# Fitting a minibinder to the NS-S protein of Germiston virus

Our story began with a leucine, set on a strand of the target and surrounded by side chains from the binder. The target was the non-structural protein NS-S of Bunyavirus germiston, and its partner was an 87-residue minibinder. Every structure and binding outcome here came from a model, and none was measured.

The target sequence: MSLITSGVLLTQSQDTLTFSVTTCQGLRLTKFASSTLKDARLKIVSQKEVNGKLRLTLGAGRYLYSIRISLETGTMQCLTTVLPSTVSVDTLPGTYLESTLQRQNQKSS

The starting binder: GYVRIGNRLIAVSDVEEAKRLLKKIESREDFEKALDRLLEEGREDIAFALLNAFEEREAREGKFSLKFIARGLEKIADKLEEKFFNQ

Predicted structure:
Amino acid sequence: MSLITSGVLLTQSQDTLTFSVTTCQGLRLTKFASSTLKDARLKIVSQKEVNGKLRLTLGAGRYLYSIRISLETGTMQCLTTVLPSTVSVDTLPGTYLESTLQRQNQKSS
Amino acid sequence: GYVRIGNRLIAVSDVEEAKRLLKKIESREDFEKALDRLLEEGREDIAFALLNAFEEREAREGKFSLKFIARGLEKIADKLEEKFFNQ
Repeated sequence: MSLITSGVLLTQSQDTLTFSVTTCQGLRLTKFASSTLKDARLKIVSQKEVNGKLRLTLGAGRYLYSIRISLETGTMQCLTTVLPSTVSVDTLPGTYLESTLQRQNQKSS
Repeated sequence: GYVRIGNRLIAVSDVEEAKRLLKKIESREDFEKALDRLLEEGREDIAFALLNAFEEREAREGKFSLKFIARGLEKIADKLEEKFFNQ
């Protein structure tokens, strides 16, 4: 589970990404499922907000996922492409989504 | 027939057209002009196949650029999003 930006949380479970979007109409859950996500460690390669939409580029396995989420409605679109055969997700910039990275425990503070 | 690229099924004829276009593309500038023209013409499947083929060639030549592939992918996503809202 990771906070992507204010109002959007991302959770990965097996082959499914769940986006929790806080809108003015309430909390909206949007899911994207693909066999290419199963058992793959997810990297958040980039993110930006453009015209009321969150734009994410995610990497997992040999795939890039271009995801757009409306911050107004919580609707999502995803376009997936295959990375070139000589490129590893490990070499891409960005931060891996840790399976145990929920909220950082404040116990150390 | 069809070929699966990522989460899209692309007609073989569109993949073959993309390969023909790639032969004329010698630079990233050539690619971007071709991509823009295809998207203006509403030929997103050819554009998607062309991006896939171009980036595979670039990577084999040691020239892979994440920023470049991401930009191309976002342009295609922009056009697909536009079509969904303007049915």

That leucine was the target's Leu79, and around it gathered binder residues Asn7, Arg8, Phe48, Leu73, Ile76 and Leu80. The target also offered a nonpolar stretch at Pro84, Val87 and Leu92, and a basic patch at Lys53, Arg55 and Arg68. Each candidate made one swap in the best binder so far, which we will call the reference.

Candidate 1. Once Arg60 was changed to Lys in helix 3, the binder was predicted to grip about as tightly as the reference. Arginine had only grazed the target's Thr86, and lysine found no lasting partner, so there was probably little to gain or lose. Arg60 stayed.

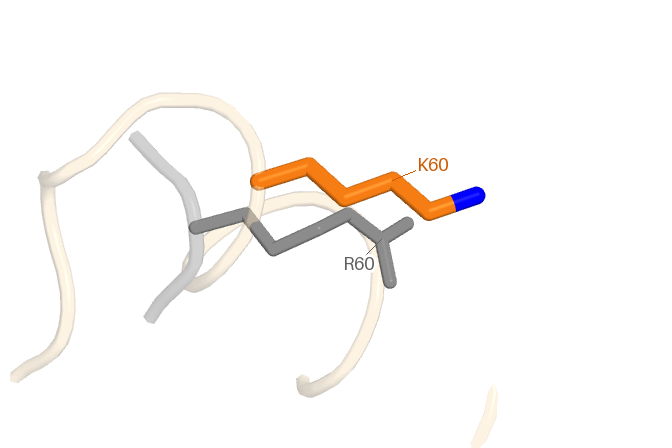
Arg60 to Lys, with the old side chain gray and the new one orange; target residues, blue in these close-ups, were too distant to draw here. The close-ups each come from a single predicted structure, whose polar contacts are dashed; the discussion ignores those that don't recur across predictions.

Candidate 2. For Ala59 to Leu, also in helix 3, predicted binding stayed put. Both side chains rested against the target's Pro84. There seemed to be room for leucine's extra carbons, but they reached no new partner, and alanine was kept.

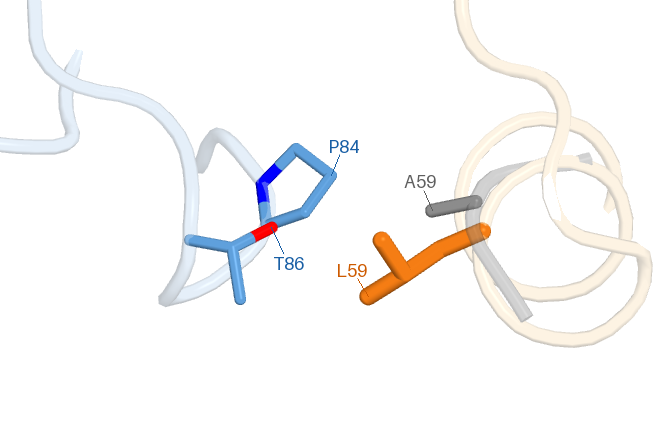
Ala59 to Leu beside target Pro84 and Thr86, with the old binder overlaid on the new pose.

Candidate 3. Leu66 to Ile, in helix 4, was expected to raise affinity. Leucine had touched the target's Val45, Leu64, Leu92 and Pro93, whereas isoleucine held steadily only to Leu92, so the contacts did not explain the gain. Perhaps a side chain branching closer to the backbone suited this nonpolar surface better. This became the reference.

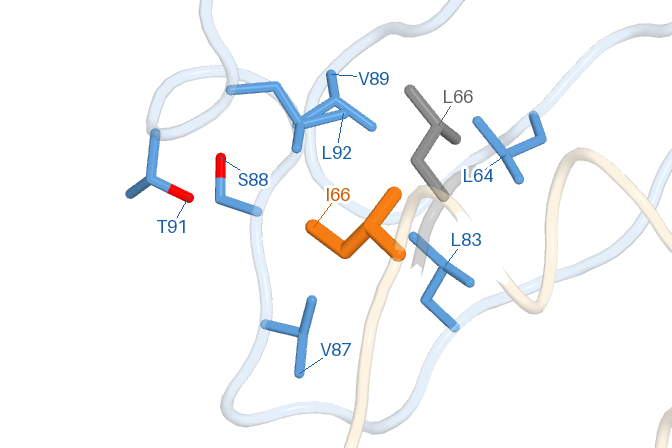
Leu66 to Ile among target residues including Leu64, Leu83, Val87 and Leu92.

Candidate 4. When Asp36 to Asn was introduced in helix 2, the modelled complex was weaker. Neither residue made sustained contact with the target, and the interface offered no clear explanation. The lost charge may have mattered within the binder itself. The swap was dropped.

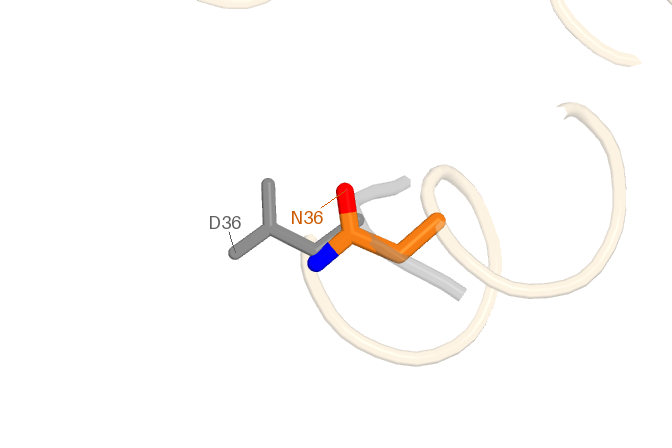
Asp36 to Asn, with no target residue near enough to draw.

Candidate 5. Once Asp78 was changed to Trp in helix 4, the binder was predicted to grip far more loosely. Aspartate had formed salt bridges with the target's Arg55 and Arg68; with tryptophan, the binder could not be placed reliably. The bulky ring plausibly had no room among those arginines. Asp78 remained.

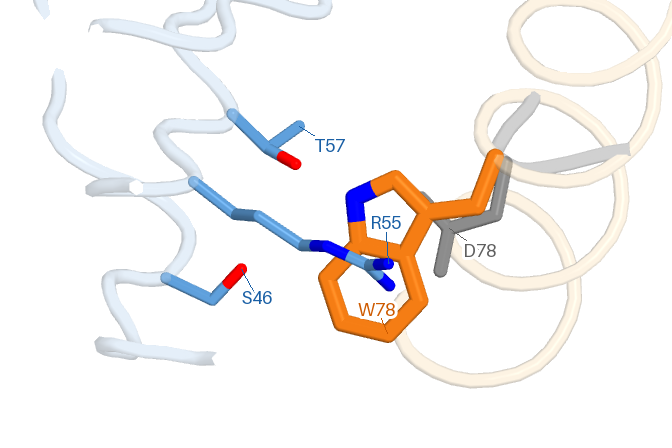
Asp78 to Trp near target Ser46, Arg55 and Thr57, with the old binder overlaid on the new pose.

Candidate 6. For Glu58 to Met, in helix 3, predicted binding went down. Neither side chain engaged the target steadily, which left the cause unclear. One possibility was that methionine put a greasy group where a charged one had been comfortable in water. The reference stood.

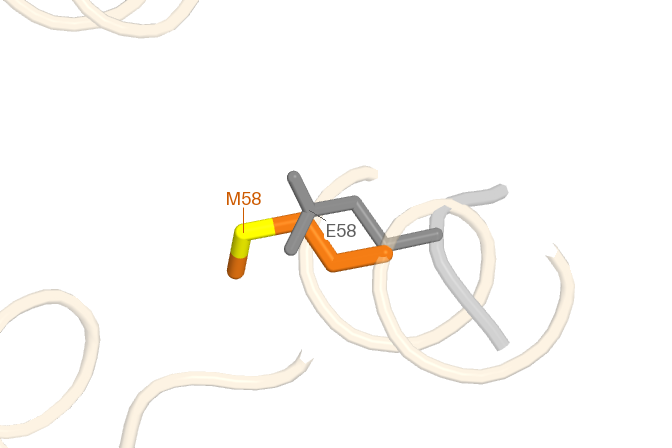
Glu58 to Met, with no target residue within drawing range.

Candidate 7. Phe48 to Tyr, in helix 3, was expected to lower affinity sharply. The phenyl ring had lain against the target's Leu79 and Thr81, and adding just a hydroxyl left the binding arrangement uncertain. A buried hydroxyl needs both space and a hydrogen-bond partner, and this spot may have lacked them. Phenylalanine stayed.

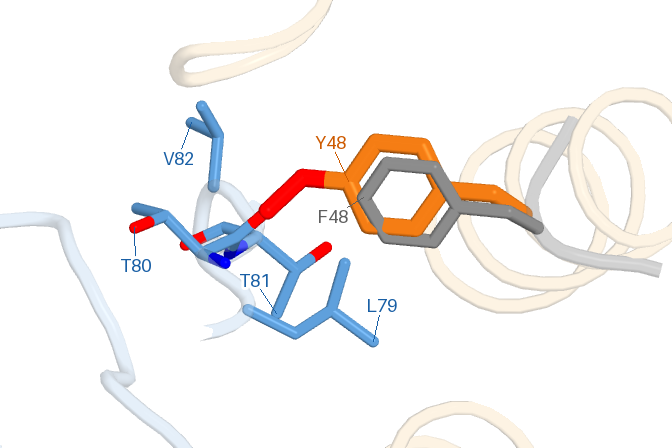
Phe48 to Tyr beside target Leu79, Thr80, Thr81 and Val82.

Candidate 8. When Phe64 to Tyr was introduced in the loop before helix 4, the modelled complex was about as tight as before. Tyrosine preserved the ring's contacts with the target's Pro84 and Val87 and also reached Leu83. Here the same hydroxyl apparently had room, but it brought no clear benefit and was not kept.

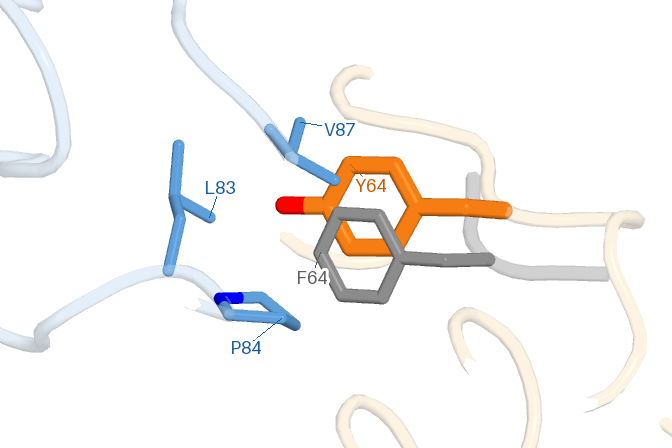
Phe64 to Tyr beside target Leu83, Pro84 and Val87.

Candidate 9. Once that same Phe64 was changed to Asp, the binder was predicted to hold on far more loosely. The ring had covered the target's Pro84 and Val87, and without it no dependable complex emerged. A short, charged side chain was presumably a poor match for a nonpolar surface that had accepted either aromatic ring. Phe64 remained.

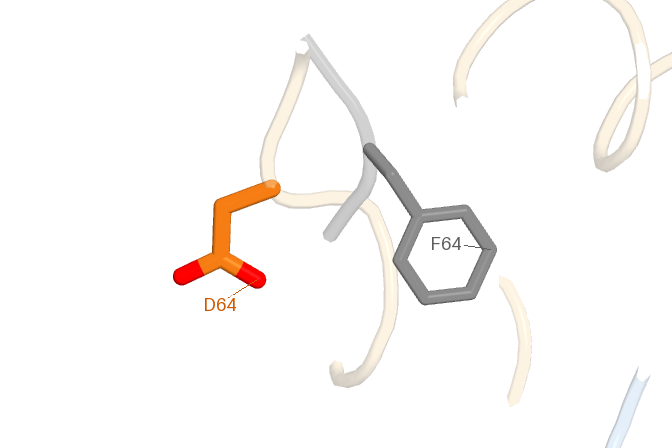
Phe64 to Asp, with the old binder overlaid on the new pose and no target residue near enough to draw.

Candidate 10. For Glu55 to Trp, in helix 3, predicted binding probably went down. Glutamate had only brushed the target's Pro84, while tryptophan spread across Leu64, Thr81, Leu83 and Pro84. However, binder Ile66 lost target Leu92, and binder Leu73 lost target Ser66 and Leu79. The ring may have gained its contacts at the expense of helix 4, and the swap was set aside.

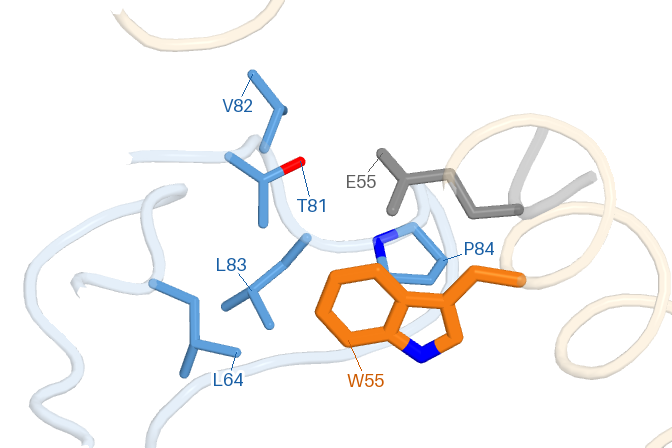
Glu55 to Trp among target Leu64, Thr81, Val82, Leu83 and Pro84.

Candidate 11. Glu81 to Tyr, in helix 4, was expected to raise affinity. Glutamate had made a salt bridge with the target's Arg68. Tyrosine instead leaned on target Gln77 and hydrogen-bonded to the backbone of Cys78, while binder Ala77 settled against target Leu79. A neutral, polar side chain seemed to suit this spot better than a charged one. This became the reference.

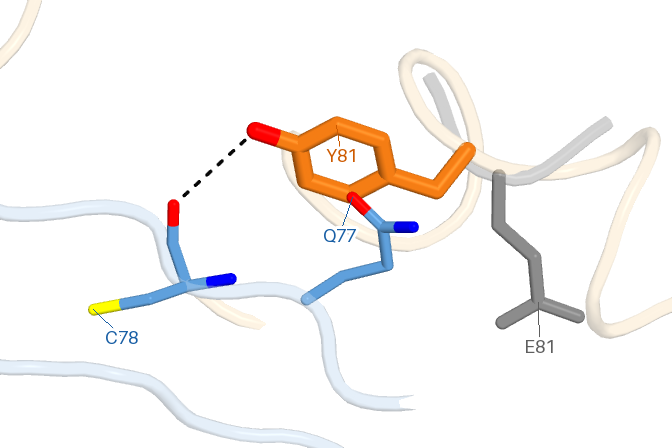
Glu81 to Tyr beside target Gln77 and Cys78, with the old binder overlaid on the new pose.

Candidate 12. When Ala59 to Trp was introduced in helix 3, the modelled complex was far weaker. Alanine had sat against the target's Pro84, and tryptophan left the binder with no trustworthy placement. Since leucine had been tolerated, the likely lesson was an upper limit on size. Ala59 stayed.

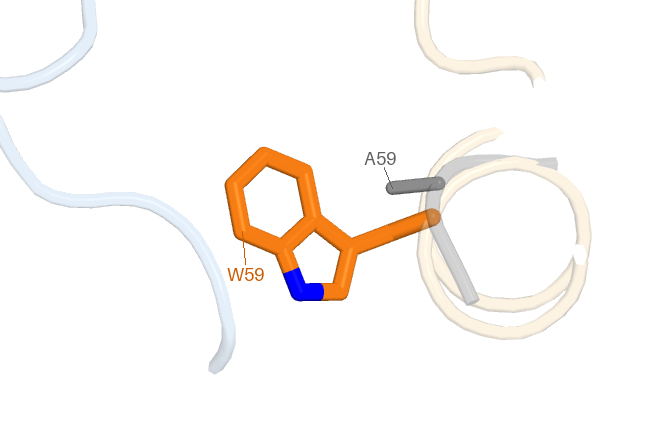
Ala59 to Trp, with the old binder overlaid on the new pose and no target residue within drawing range.

Candidate 13. Once Phe48 was changed to Leu in helix 3, the predicted grip was far looser. Where the ring had pressed on the target's Leu79 and Thr81, leucine merely skimmed the strand. The binder shifted, and its Asn7 lost hydrogen bonds to the backbone of target Cys78 and Thr80. Taken with the tyrosine result, this suggested a need for both the shape and the nonpolar character of phenylalanine, which was retained.

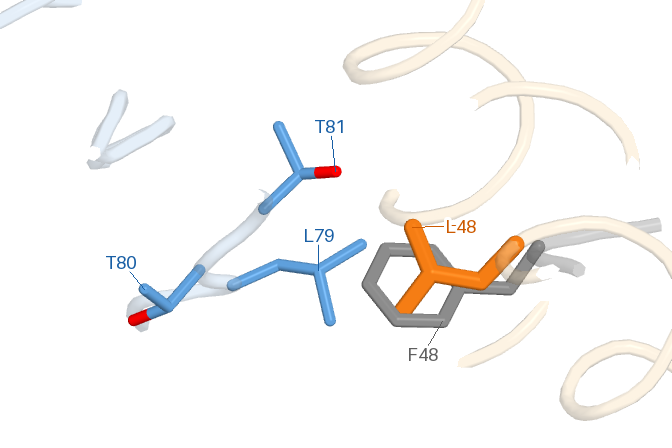
Phe48 to Leu beside target Leu79, Thr80 and Thr81.

Candidate 14. For Glu74 to Asp, in helix 4, predicted binding went up slightly. Glutamate had formed salt bridges with the target's Lys48 and Arg55. Aspartate instead hydrogen-bonded to target Thr57 and Ser66, and engaged Arg68 through a salt bridge and a backbone hydrogen bond. The shorter reach appeared to position the same charge a little better, and this became the reference.

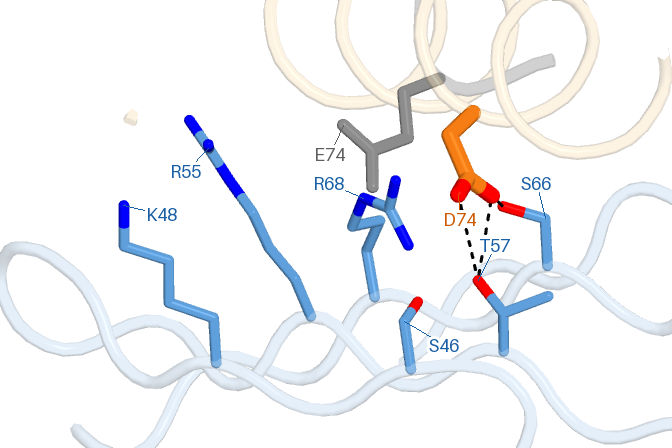
Glu74 to Asp among target Ser46, Lys48, Arg55, Thr57, Ser66 and Arg68.

Candidate 15. Asp78 to Ala, in helix 4, was expected to leave affinity roughly intact. Salt bridges to the target's Arg55 and Arg68 gave way to simple contact with Arg68. Exposed ion pairs compete with water, so these may have added little, and tryptophan's earlier penalty more likely reflected bulk than lost charge. The reference kept Asp78.

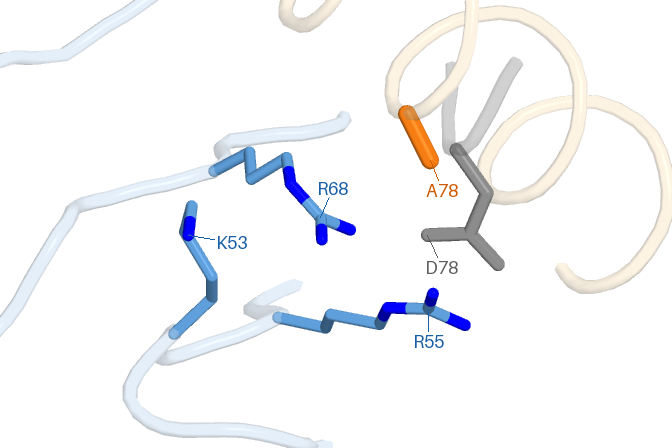
Asp78 to Ala near target Lys53, Arg55 and Arg68.

Candidate 16. When Tyr81 to Asn was introduced in helix 4, computed binding was essentially no different. In the current reference, tyrosine touched the target's Lys53, Arg68 and Gln77, with backbone-mediated hydrogen bonds to Ser70 and Gln77. Asparagine stayed against Arg68 and Gln77 and hydrogen-bonded to Lys53 and Gln77. The ring therefore seemed dispensable when another neutral, polar group took over. Tyr81 stayed.

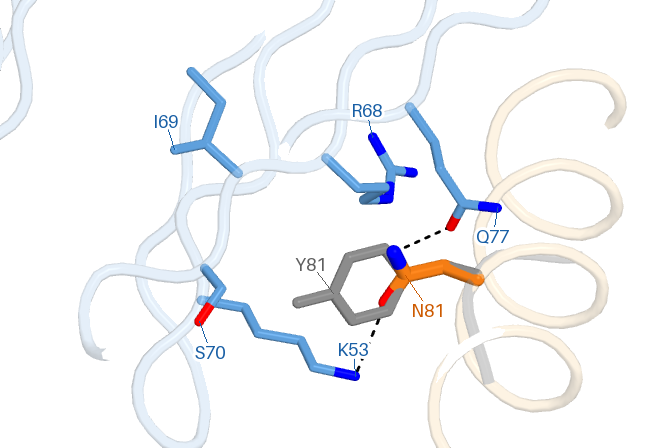
Tyr81 to Asn among target Lys53, Arg68, Ile69, Ser70 and Gln77.

The best design overall was candidate 14, which carried Leu66 to Ile, Glu81 to Tyr and Glu74 to Asp. It was predicted to bind far better than the starting design, with a confidently modelled interface.

Its sequence: GYVRIGNRLIAVSDVEEAKRLLKKIESREDFEKALDRLLEEGREDIAFALLNAFEEREAREGKFSIKFIARGLDKIADKLYEKFFNQ

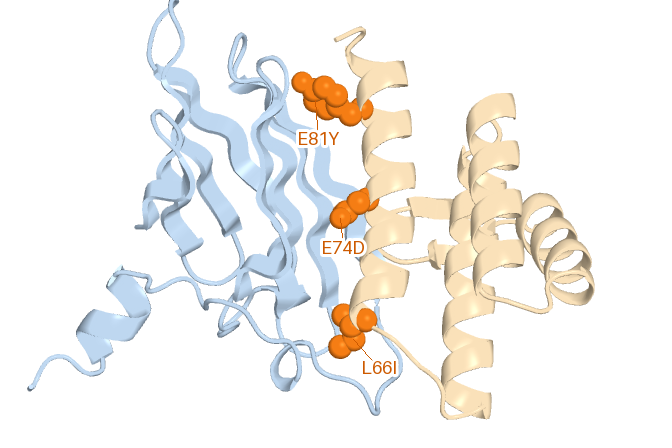
The whole final complex, with the target pale blue, the binder pale orange and the side chains that differ from the start as orange spheres.

So what did this target want? The predictions favored a nonpolar collar around its Leu79, built from binder Phe48, Leu73, Ile76, Ala77 and Leu80, with Asn7 hydrogen-bonding to the neighboring target backbone. Of these, only position 48 was varied, and it strongly preferred phenylalanine to tyrosine or leucine. Along the target's stretch from Leu83 to Leu92, the predictions favored an aromatic ring at binder position 64, isoleucine at 66, and alanine or leucine at 59. Toward the basic patch, they favored a neutral hydrogen-bonding residue at binder position 81 and, slightly, aspartate over glutamate at 74, while 78 accepted either aspartate or alanine.

The swaps to avoid, by these predictions, were tryptophan at binder positions 59, 78 and probably 55, and aspartate at 64. Even away from the interface, trading the binder's Asp36 for Asn or Glu58 for Met carried a cost. Throughout, the fit of a side chain appeared to matter more than how much of the target it touched.